Designing a nanobody against the manganese transport regulator

The target is the manganese transport regulator from Bacillota, and the binder is a nanobody.

Target sequence: MLNRAEQDYIKVIIVLEDKNTEEYLSNKELVKKFGHTPQTVNETIKKLVNKDLVEYVPYKGCKLTKEGREIGTRLIRIHRIWEYFLYEKLGYTWEQVHEEAEKLEHVTSFLLEERLYEYLGRPEQCPHGSYIPKLNDSSGTN

Starting nanobody: DVQLQESGGGLVQAGGSLRLSCAASGSIGKFKGMGWWRQAPGKEREFVARINKKGNVNLADSVKGRFTISIDSAENTLALQMNRLKPEDTAVYYCFASSLSSYWGQGTQVTVSS

In silico complex, binder last:
Amino acid sequence: MLNRAEQDYIKVIIVLEDKNTEEYLSNKELVKKFGHTPQTVNETIKKLVNKDLVEYVPYKGCKLTKEGREIGTRLIRIHRIWEYFLYEKLGYTWEQVHEEAEKLEHVTSFLLEERLYEYLGRPEQCPHGSYIPKLNDSSGTN
Amino acid sequence: DVQLQESGGGLVQAGGSLRLSCAASGSIGKFKGMGWWRQAPGKEREFVARINKKGNVNLADSVKGRFTISIDSAENTLALQMNRLKPEDTAVYYCFASSLSSYWGQGTQVTVSS
């Protein structure tokens, strides 16, 4: 079972992998992104390695496993589905949606995600243009 | 990191045309969707046009029939052809691209004089 911090690490790693042409991410990059101590970063990465969600290679760093990428993709999908709903149906501003969606992504069941997605008309993109990932993309970049 | 850089903005008289271009430092083919937004002074950023990887286009009602969005994969660019420009099209135009990450350009000024 993944706690919120572990989910946030997976989400950050998948985003950095998407931006980066290198195969592995250094812990220095994670320290910079999170503002956590190197010890905290190492401890979290070890937990994810033990769960087979992250691969770590000495002197190269870490990357997500296939299962880790599936989890990270779903978190991004849930986040963007919530941003769509909050913006379109509840009148949140673009500046307000991110913080709320960040909280909601961690507690959204598969049933709620499916029903919310259907309710919104199966959108491919948020109103501001962000892509809403599909769950079955084998590349992990959809 | 992927960088998006807009070009082609400028001053044009009403009724004129401009072509905006957005270049990506990495491969544009990794994006699942791309588009243009604009922001006039004192207003919120508003949607203009988007195109997904399959070529499906959505345009804001205010620009339908006047603006065309396209992707040139060979030149690794996103384009916005703007015809029959009006003073109300005056804004900073932003390119965006999306995959698992979202990217925005720094914007290019379009000014349409009456």
């Amino acid at each position: 079972m993944l706690n919120r911090a572990e989910q946030d690490y997976i989400k950050v790693i998948i985003v950095l992998e998407d931006k980066n042409t290198e195969e592995y991410l250094s812990n220095k990059e994670l320290v910079k992104k999170f503002g956590h101590t190197p010890q905290t970063v190492n401890e979290t990465i070890k937990k994810l390695v033990n769960k087979d969600l992250v691969e770590y290679v000495p002197y190269k760093g870490c990357k997500l496993t296939k299962e880790g990428r599936e989890i990270g993709t779903r978190l991004i999908r849930i986040h963007r589905i919530w941003e769509y709903f909050l913006y379109e149906k509840l009148g949140y501003t673009w500046e307000q949606v991110h913080e709320e969606a960040e909280k909601l992504e961690h507690v959204t069941s598969f049933l709620l995600e499916e029903r919310l997605y259907e309710y919104l008309g199966r959108p491919e993109q948020c109103p501001h243009g962000s892509y809403i990932p599909k769950l079955n993309d084998s590349s992990g970049t959809n | 990191d992927v960088q998006l850089q807009e070009s082609g903005g400028g001053l044009v008289q009403a009724g004129g045309s401009l072509r905006l271009s957005c270049a990506a430092s990495g491969s544009i083919g990794k994006f699942k969707g791309m588009g243009w937004w604009r922001q006039a002074p004192g207003k919120e950023r508003e949607f203009v046009a988007r195109i997904n990887k399959k070529g499906n286009v959505n345009l804001a009602d205010s620009v339908k029939g006047r603006f065309t969005i396209s992707i040139d994969s060979a030149e690794n660019t996103l384009a916005l052809q703007m015809n029959r420009l009006k003073p109300e099209d005056t804004a900073v135009y932003y390119c965006f691209a999306s995959s698992l990450s979202s990217y925005w350009g720094q914007g290019t000024q379009v000014t349409v004089s009456s």

Every structure and every binding outcome described here was computed by a structure prediction model; none was measured. Residues are numbered sequentially along each chain, not by an antibody scheme.

1. The first mutant carried two swaps in CDR3, S to V at position 101 and Y to S at position 103, and was predicted to diminish binding relative to the starting design, which stayed the baseline. In the baseline, the S101 side chain hydrogen-bonded to D18 and to the backbone of V15 on the target, while Y103 hydrogen-bonded to D18 and lay against K19. The mutant's complex was not predicted confidently, so its new contacts are unknown. Valine cannot hydrogen-bond through its side chain, which may have hurt, but the two swaps were not separated.

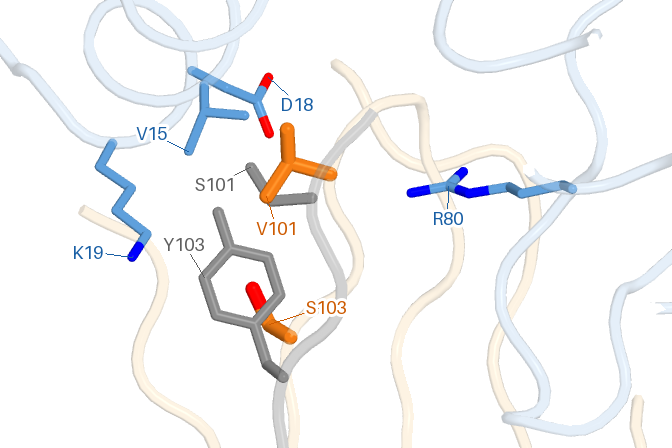
S to V at position 101 and Y to S at position 103, near target residues V15, D18, K19 and R80; old side chains are gray, new ones orange and target residues blue. The close-ups each come from a single predicted structure, whose polar contacts are dashed; the text follows the consensus of the predictions, so the two can differ.

2. Next came S to P at position 102, also in CDR3. The score barely distinguished this mutant from the baseline, which was kept. S102 had hydrogen-bonded to S130 of the target, and proline's side chain cannot do that. The model gave no reliable placement for the mutant, so the contacts do not explain why the loss went unpunished.

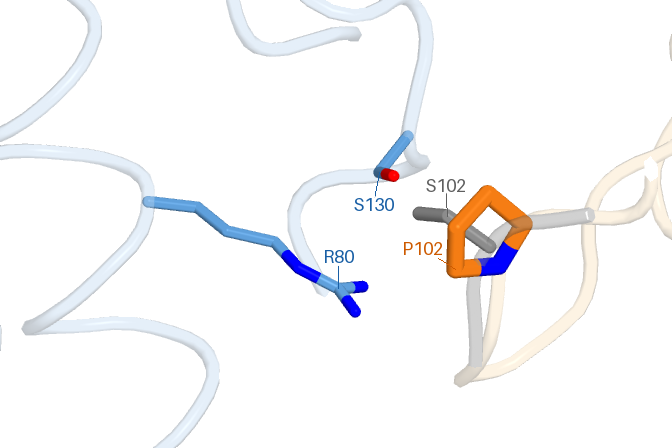
S to P at position 102, with target residues R80 and S130.

3. This mutant paired F to K at position 96 with S to T at position 98, both in CDR3. It was inferior by the score, and the baseline stood. F96 had rested on G129 of the target; S98 had touched S130 and Y131 and hydrogen-bonded to the backbone of Y131. Lysine replaces an aromatic surface with a charged, flexible chain, a plausible cost, whereas threonine at least keeps a hydroxyl. With no trustworthy complex for the mutant, the blame cannot be divided.

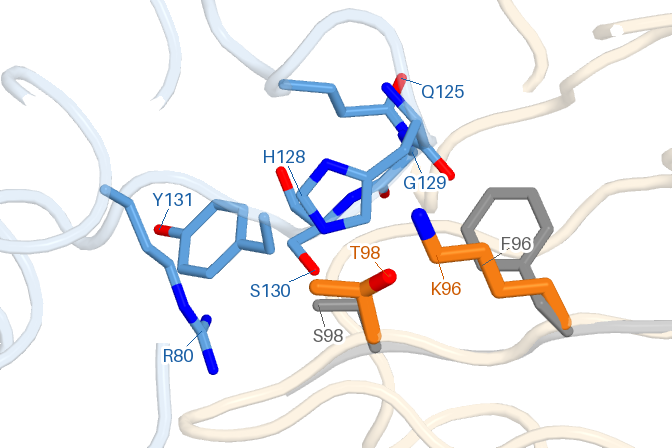
F to K at position 96 and S to T at position 98, laid onto the earlier design's pose, with target residues R80, Q125, H128, G129, S130 and Y131.

4. Three swaps were made together: G to P at position 33 in CDR1, N to R at position 52 in CDR2, and F to Y at position 96 in CDR3. The result was a poorer predicted binder, so none was carried forward. G33 had only grazed Q125 of the target, N52 had hydrogen-bonded to E124, and F96 had covered G129. Arginine's charge should in principle suit E124, so the loss may lie elsewhere, perhaps in proline stiffening CDR1. The mutant's interface was too uncertain to tell.

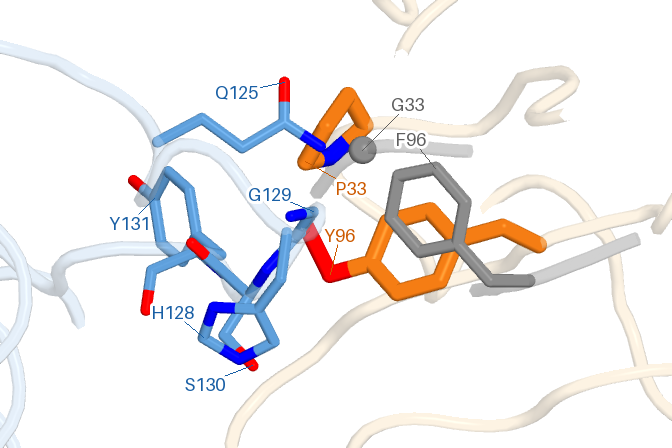
G to P at position 33 and F to Y at position 96, with target residues Q125, H128, G129, S130 and Y131.

5. Here K became E at position 32 in CDR1, V became T at position 57 in CDR2, and L became Y at position 100 in CDR3. Predicted binding was essentially unchanged, and the baseline remained. E32 still lay against Y131 of the target, as K32 had, and position 57 had no lasting contact either way. Y100 kept L100's contacts with I14, D18, I76 and P133 and its backbone hydrogen bond to R80, and added a hydrogen bond to T73. Tyrosine probably fits here because it is both aromatic and polar, though the extra bond brought no visible gain in this combination.

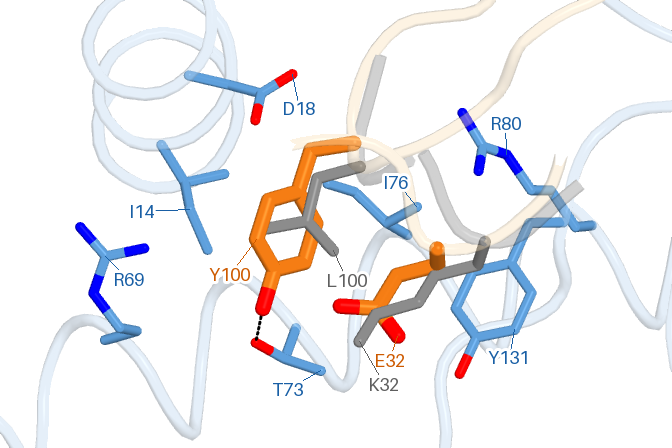
K to E at position 32 and L to Y at position 100, with target residues I14, D18, R69, T73, I76, R80 and Y131.

6. The next pair was K to Q at position 32 in CDR1 and S to D at position 102 in CDR3. This mutant was superior by the score, and both swaps entered the baseline. Q32 still lay against Y131 of the target. D102 kept the hydrogen bond to S130 that S102 had made and gained a salt bridge with R80. That pairing of opposite charges is a likely source of the improvement, but no mutant tested either swap alone.

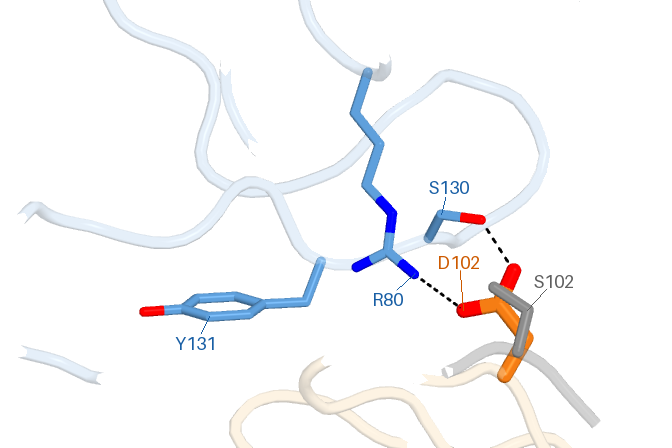
S to D at position 102, with target residues R80, S130 and Y131.

7. On this new baseline, N became D at position 56 in CDR2 and F became L at position 96 in CDR3. The mutant scored level with the baseline, which was retained. Position 56 had no steady contact before or after. L96 still covered G129 of the target but lost F96's touch on S130, and K30 of the binder lost a salt bridge with D18 while R45 reached W94. Leucine may serve because it, too, is hydrophobic.

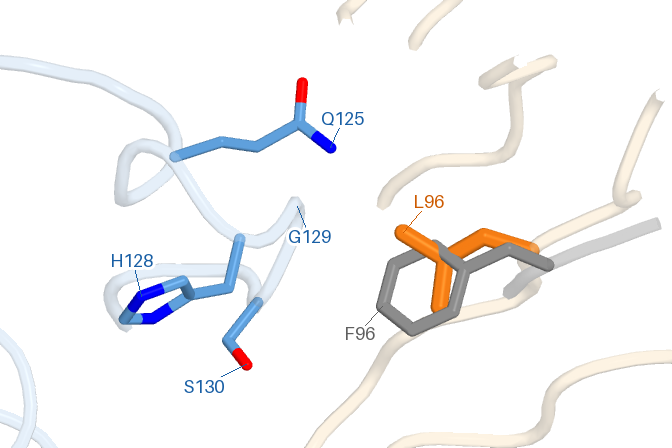
F to L at position 96, with target residues Q125, H128, G129 and S130.

8. N to D at position 56 returned, this time with L to Y at position 100. Again there was no meaningful predicted change, and the baseline held. D56 now sat near E124 of the target, a like charge. Y100 kept L100's contacts and added hydrogen bonds to T73 and to the backbone of D137. The gains at 100 may have been offset by repulsion at 56, but the pair cannot show this.

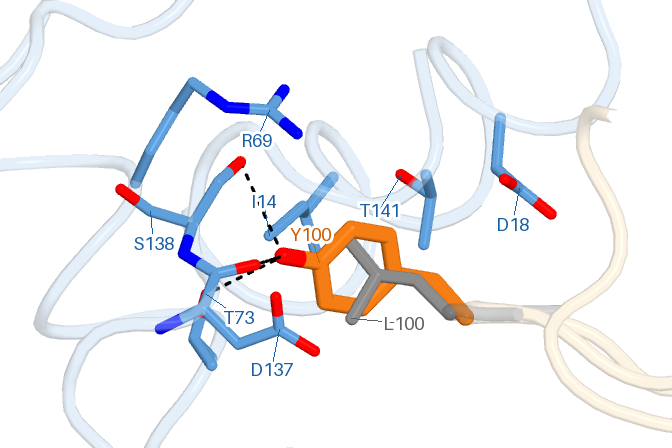
L to Y at position 100, with target residues I14, D18, R69, T73, D137, S138 and T141.

9. This mutant combined G to L at position 29 in CDR1, R to F at position 50 in CDR2, and F to N at position 96 in CDR3. It was predicted to diminish binding, and the baseline was unchanged. L29 touched nothing steadily. F50 gained contact with E124 and Q125 of the target, and W37 of the binder also found new contacts, but N96 kept only G129, and K30 and Y103 lost their ties to D18. Asparagine's lack of a greasy surface at position 96 may have contributed; the swaps were not separated.

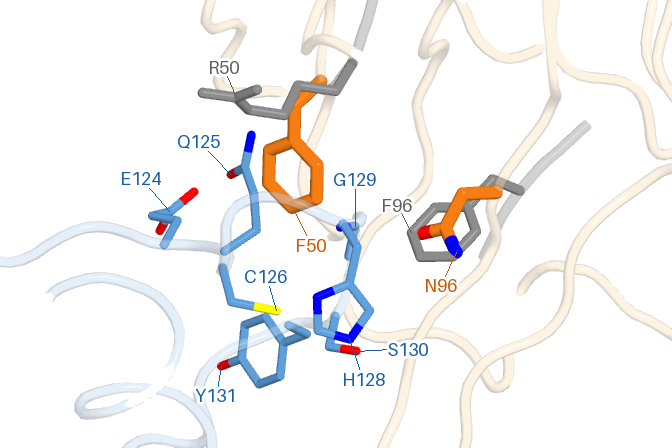
R to F at position 50 and F to N at position 96, with target residues E124, Q125, C126, H128, G129, S130 and Y131.

10. A single swap followed, S to N at position 101 in CDR3. It left the score about where it was, and S101 stayed in the baseline. The backbone hydrogen bond to D18 of the target survived, while the side chain's hydrogen bond to D18 and its contact with K19 disappeared. The contacts do not explain why those losses cost so little.

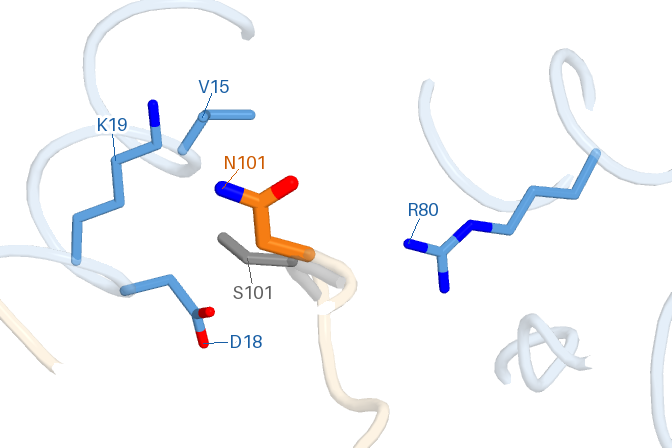
S to N at position 101, with target residues V15, D18, K19 and R80.

11. Two CDR1 swaps, G to K at position 29 and G to E at position 33, were joined by L to V at position 100 in CDR3. The mutant was a poorer predicted binder and was dropped. K29 made no steady contact. E33 reached Q125 and Y131 of the target but came close to E124, where two negative charges would be expected to repel. V100 held I14, D18 and I76 and gained V15, but lost P133; S101 also lost its side-chain bond to D18. Any of these could matter.

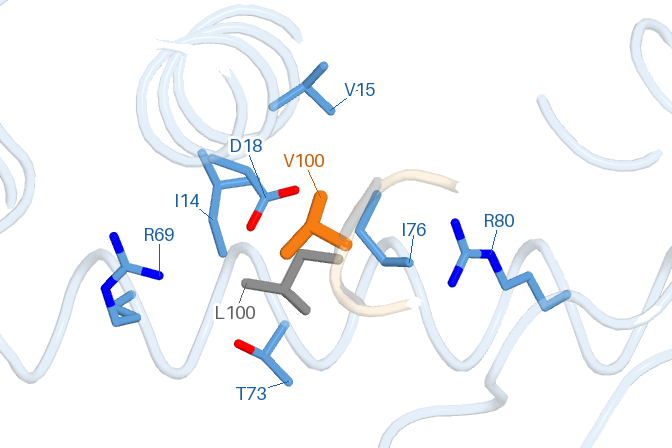
L to V at position 100, with target residues I14, V15, D18, R69, T73, I76 and R80.

12. G to S at position 29 and Q to E at position 32, both in CDR1, were tried together. The score hardly moved, and the baseline continued. Position 29 touched nothing steadily before or after, and E32 lay against Y131 of the target just as Q32 had. That contact seems not to depend on charge.

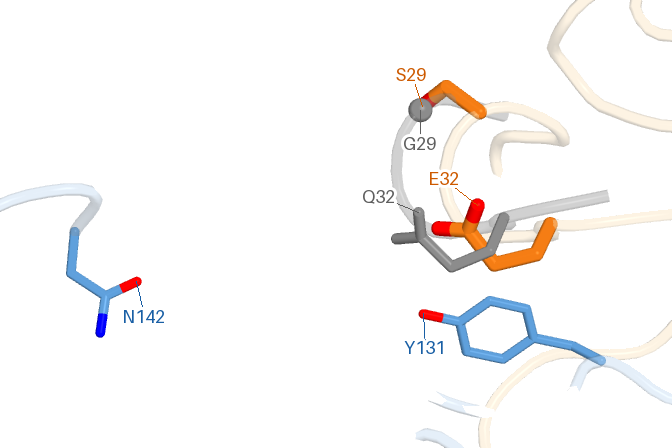
G to S at position 29 and Q to E at position 32, with target residues Y131 and N142.

13. In CDR2, N became T at position 52 and K became S at position 54. The mutant was on a par with the baseline, which was kept. T52 only brushed E124 and Q125 of the target, losing N52's hydrogen bond to E124. S54 made no steady contact, but it removed a positive charge from beside K134. Less repulsion there may have balanced the lost bond.

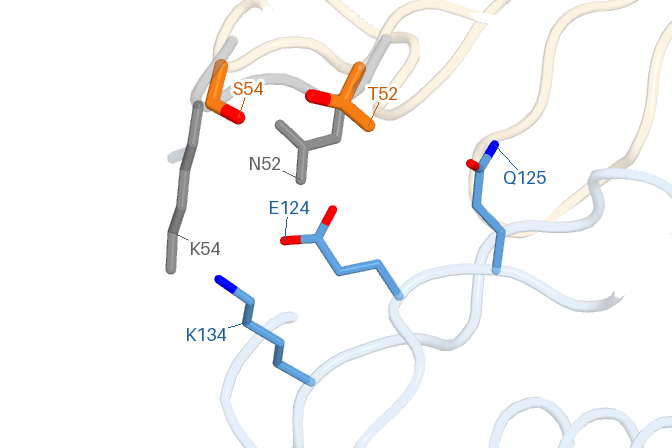
N to T at position 52 and K to S at position 54, with target residues E124, Q125 and K134.

14. Three swaps went in at once: Q to E at position 32 in CDR1, and S to G at position 98 and S to A at position 101 in CDR3. Predicted binding stayed much the same, and so did the baseline. E32 kept its place against Y131 of the target. G98 lost S98's contacts with S130 and Y131, including a hydrogen bond to the backbone of Y131. A101 kept the backbone bond to D18 but not the side-chain one. The contacts do not account for such a mild result.

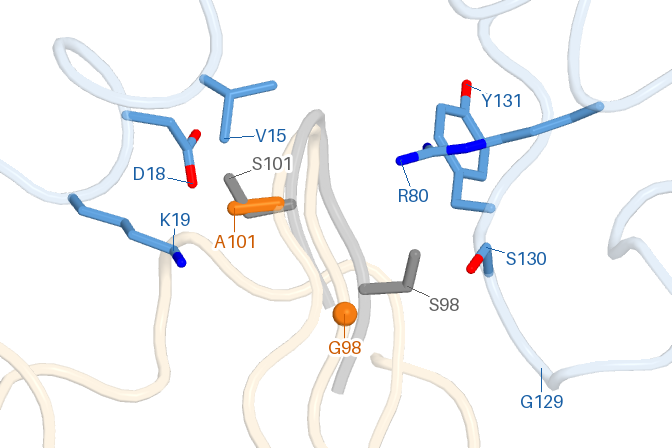
S to G at position 98 and S to A at position 101, with target residues V15, D18, K19, R80, G129, S130 and Y131.

15. Position 52 in CDR2 was changed alone, from N to D. The mutant was neither better nor worse to any clear degree, and N52 remained. The hydrogen bond to E124 of the target gave way to two negative charges in proximity. That would be expected to hurt, so the contacts leave the neutral score unexplained.

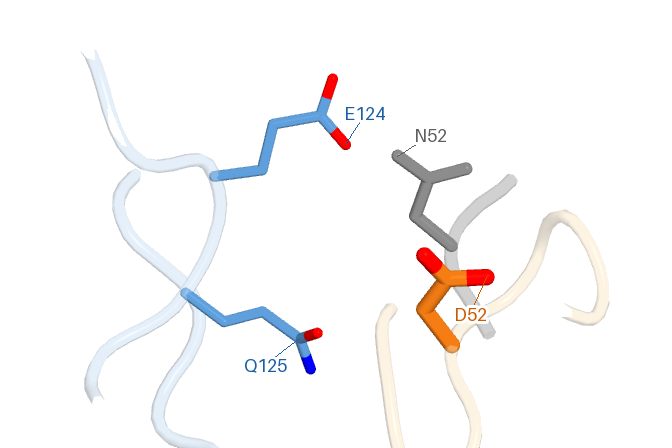
N to D at position 52, with target residues E124 and Q125.

16. Another lone swap was G to L at position 33 in CDR1. It was predicted to boost binding, and L33 joined the baseline. Where G33 had only grazed Q125, L33 lay against E124, Q125 and Y131 of the target. W37 of the binder also reached G129, and N52 gained contact with E124, although K30 lost its salt bridge with D18. The likely reason is the hydrophobic bulk that glycine lacks.

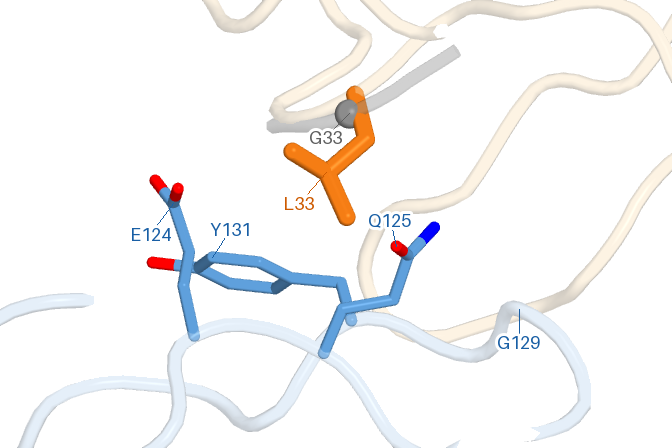
G to L at position 33, with target residues E124, Q125, G129 and Y131.

17. This mutant brought together G to S at position 29 in CDR1, K to D at position 54 in CDR2, and S to N at position 101 in CDR3. It was a better predicted binder than the baseline, and all three swaps were adopted. S29 touched nothing steadily. D54 lightly met K134 of the target, where opposite charges may help. N101's side chain hydrogen-bonded to D18 and to the backbone of V15 and lay against K19, though its backbone bond to D18 was gone. L100 lost P133, and Y103 lost its bond to D18. The trio's gain cannot be assigned to one swap.

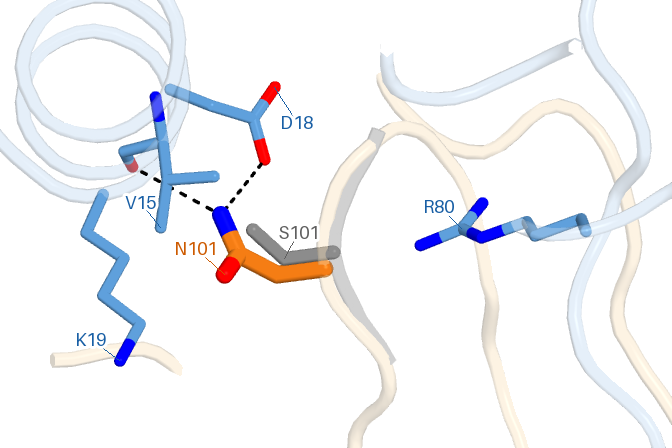
S to N at position 101, with target residues V15, D18, K19 and R80.

That last mutant was the best of the run, and it was predicted to bind far better than the starting design. It carries six swaps: S29, Q32, L33, D54, N101 and D102.

Final nanobody: DVQLQESGGGLVQAGGSLRLSCAASGSISKFQLMGWWRQAPGKEREFVARINKDGNVNLADSVKGRFTISIDSAENTLALQMNRLKPEDTAVYYCFASSLNDYWGQGTQVTVSS

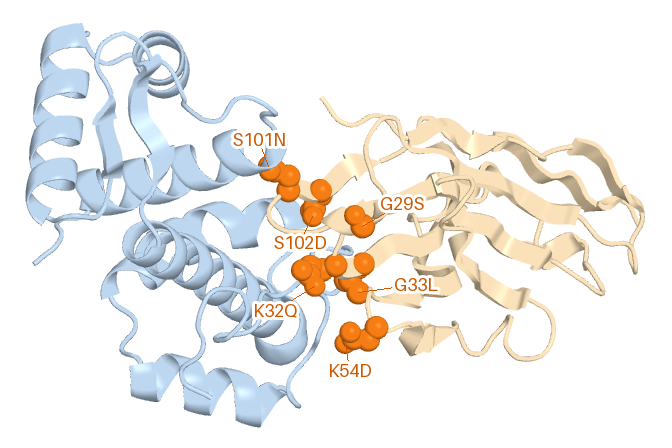
The whole final complex, with the target pale blue, the binder pale orange and the side chains that differ from the start shown as orange spheres.

What the predictions favor against this target is a CDR3 that combines greasy and polar contacts, supported by CDR1 and CDR2. At position 100, a large hydrophobic or aromatic side chain suits the surface around I14, D18 and I76: L and Y both held up, while V appeared only in a losing trio. Position 96 seems to want a hydrophobic residue over G129. L was tolerated there, whereas K, N and Y all fell in company with other swaps.

Around D18, small polar residues at positions 99 and 101 supply hydrogen bonds. S99 was never varied; at 101, S, N and A were all tolerated, and V lost only alongside a change at Y103. An acid at 102 is favored near S130 and R80, with some doubt: it arrived with Q32, and its salt bridge to R80 is absent from the final predicted interface.

The clearest single lesson is at position 33, where L improved the prediction by filling space beside E124, Q125 and Y131. E and P there appeared only in losing combinations. R50 hydrogen-bonds to Q125 and is worth keeping, since its one replacement, F, was in a losing trio. N52 bonds to E124, yet T and D cost little. Near K134, an acid at position 54 makes more sense than a lysine, though its benefit was never isolated. Position 32 accepted K, Q or E against Y131.

The things to avoid are charged or polar replacements for F96, an acid at position 33 close to E124, and reading much into positions 29, 56 and 57, which made no steady favorable contact with the target.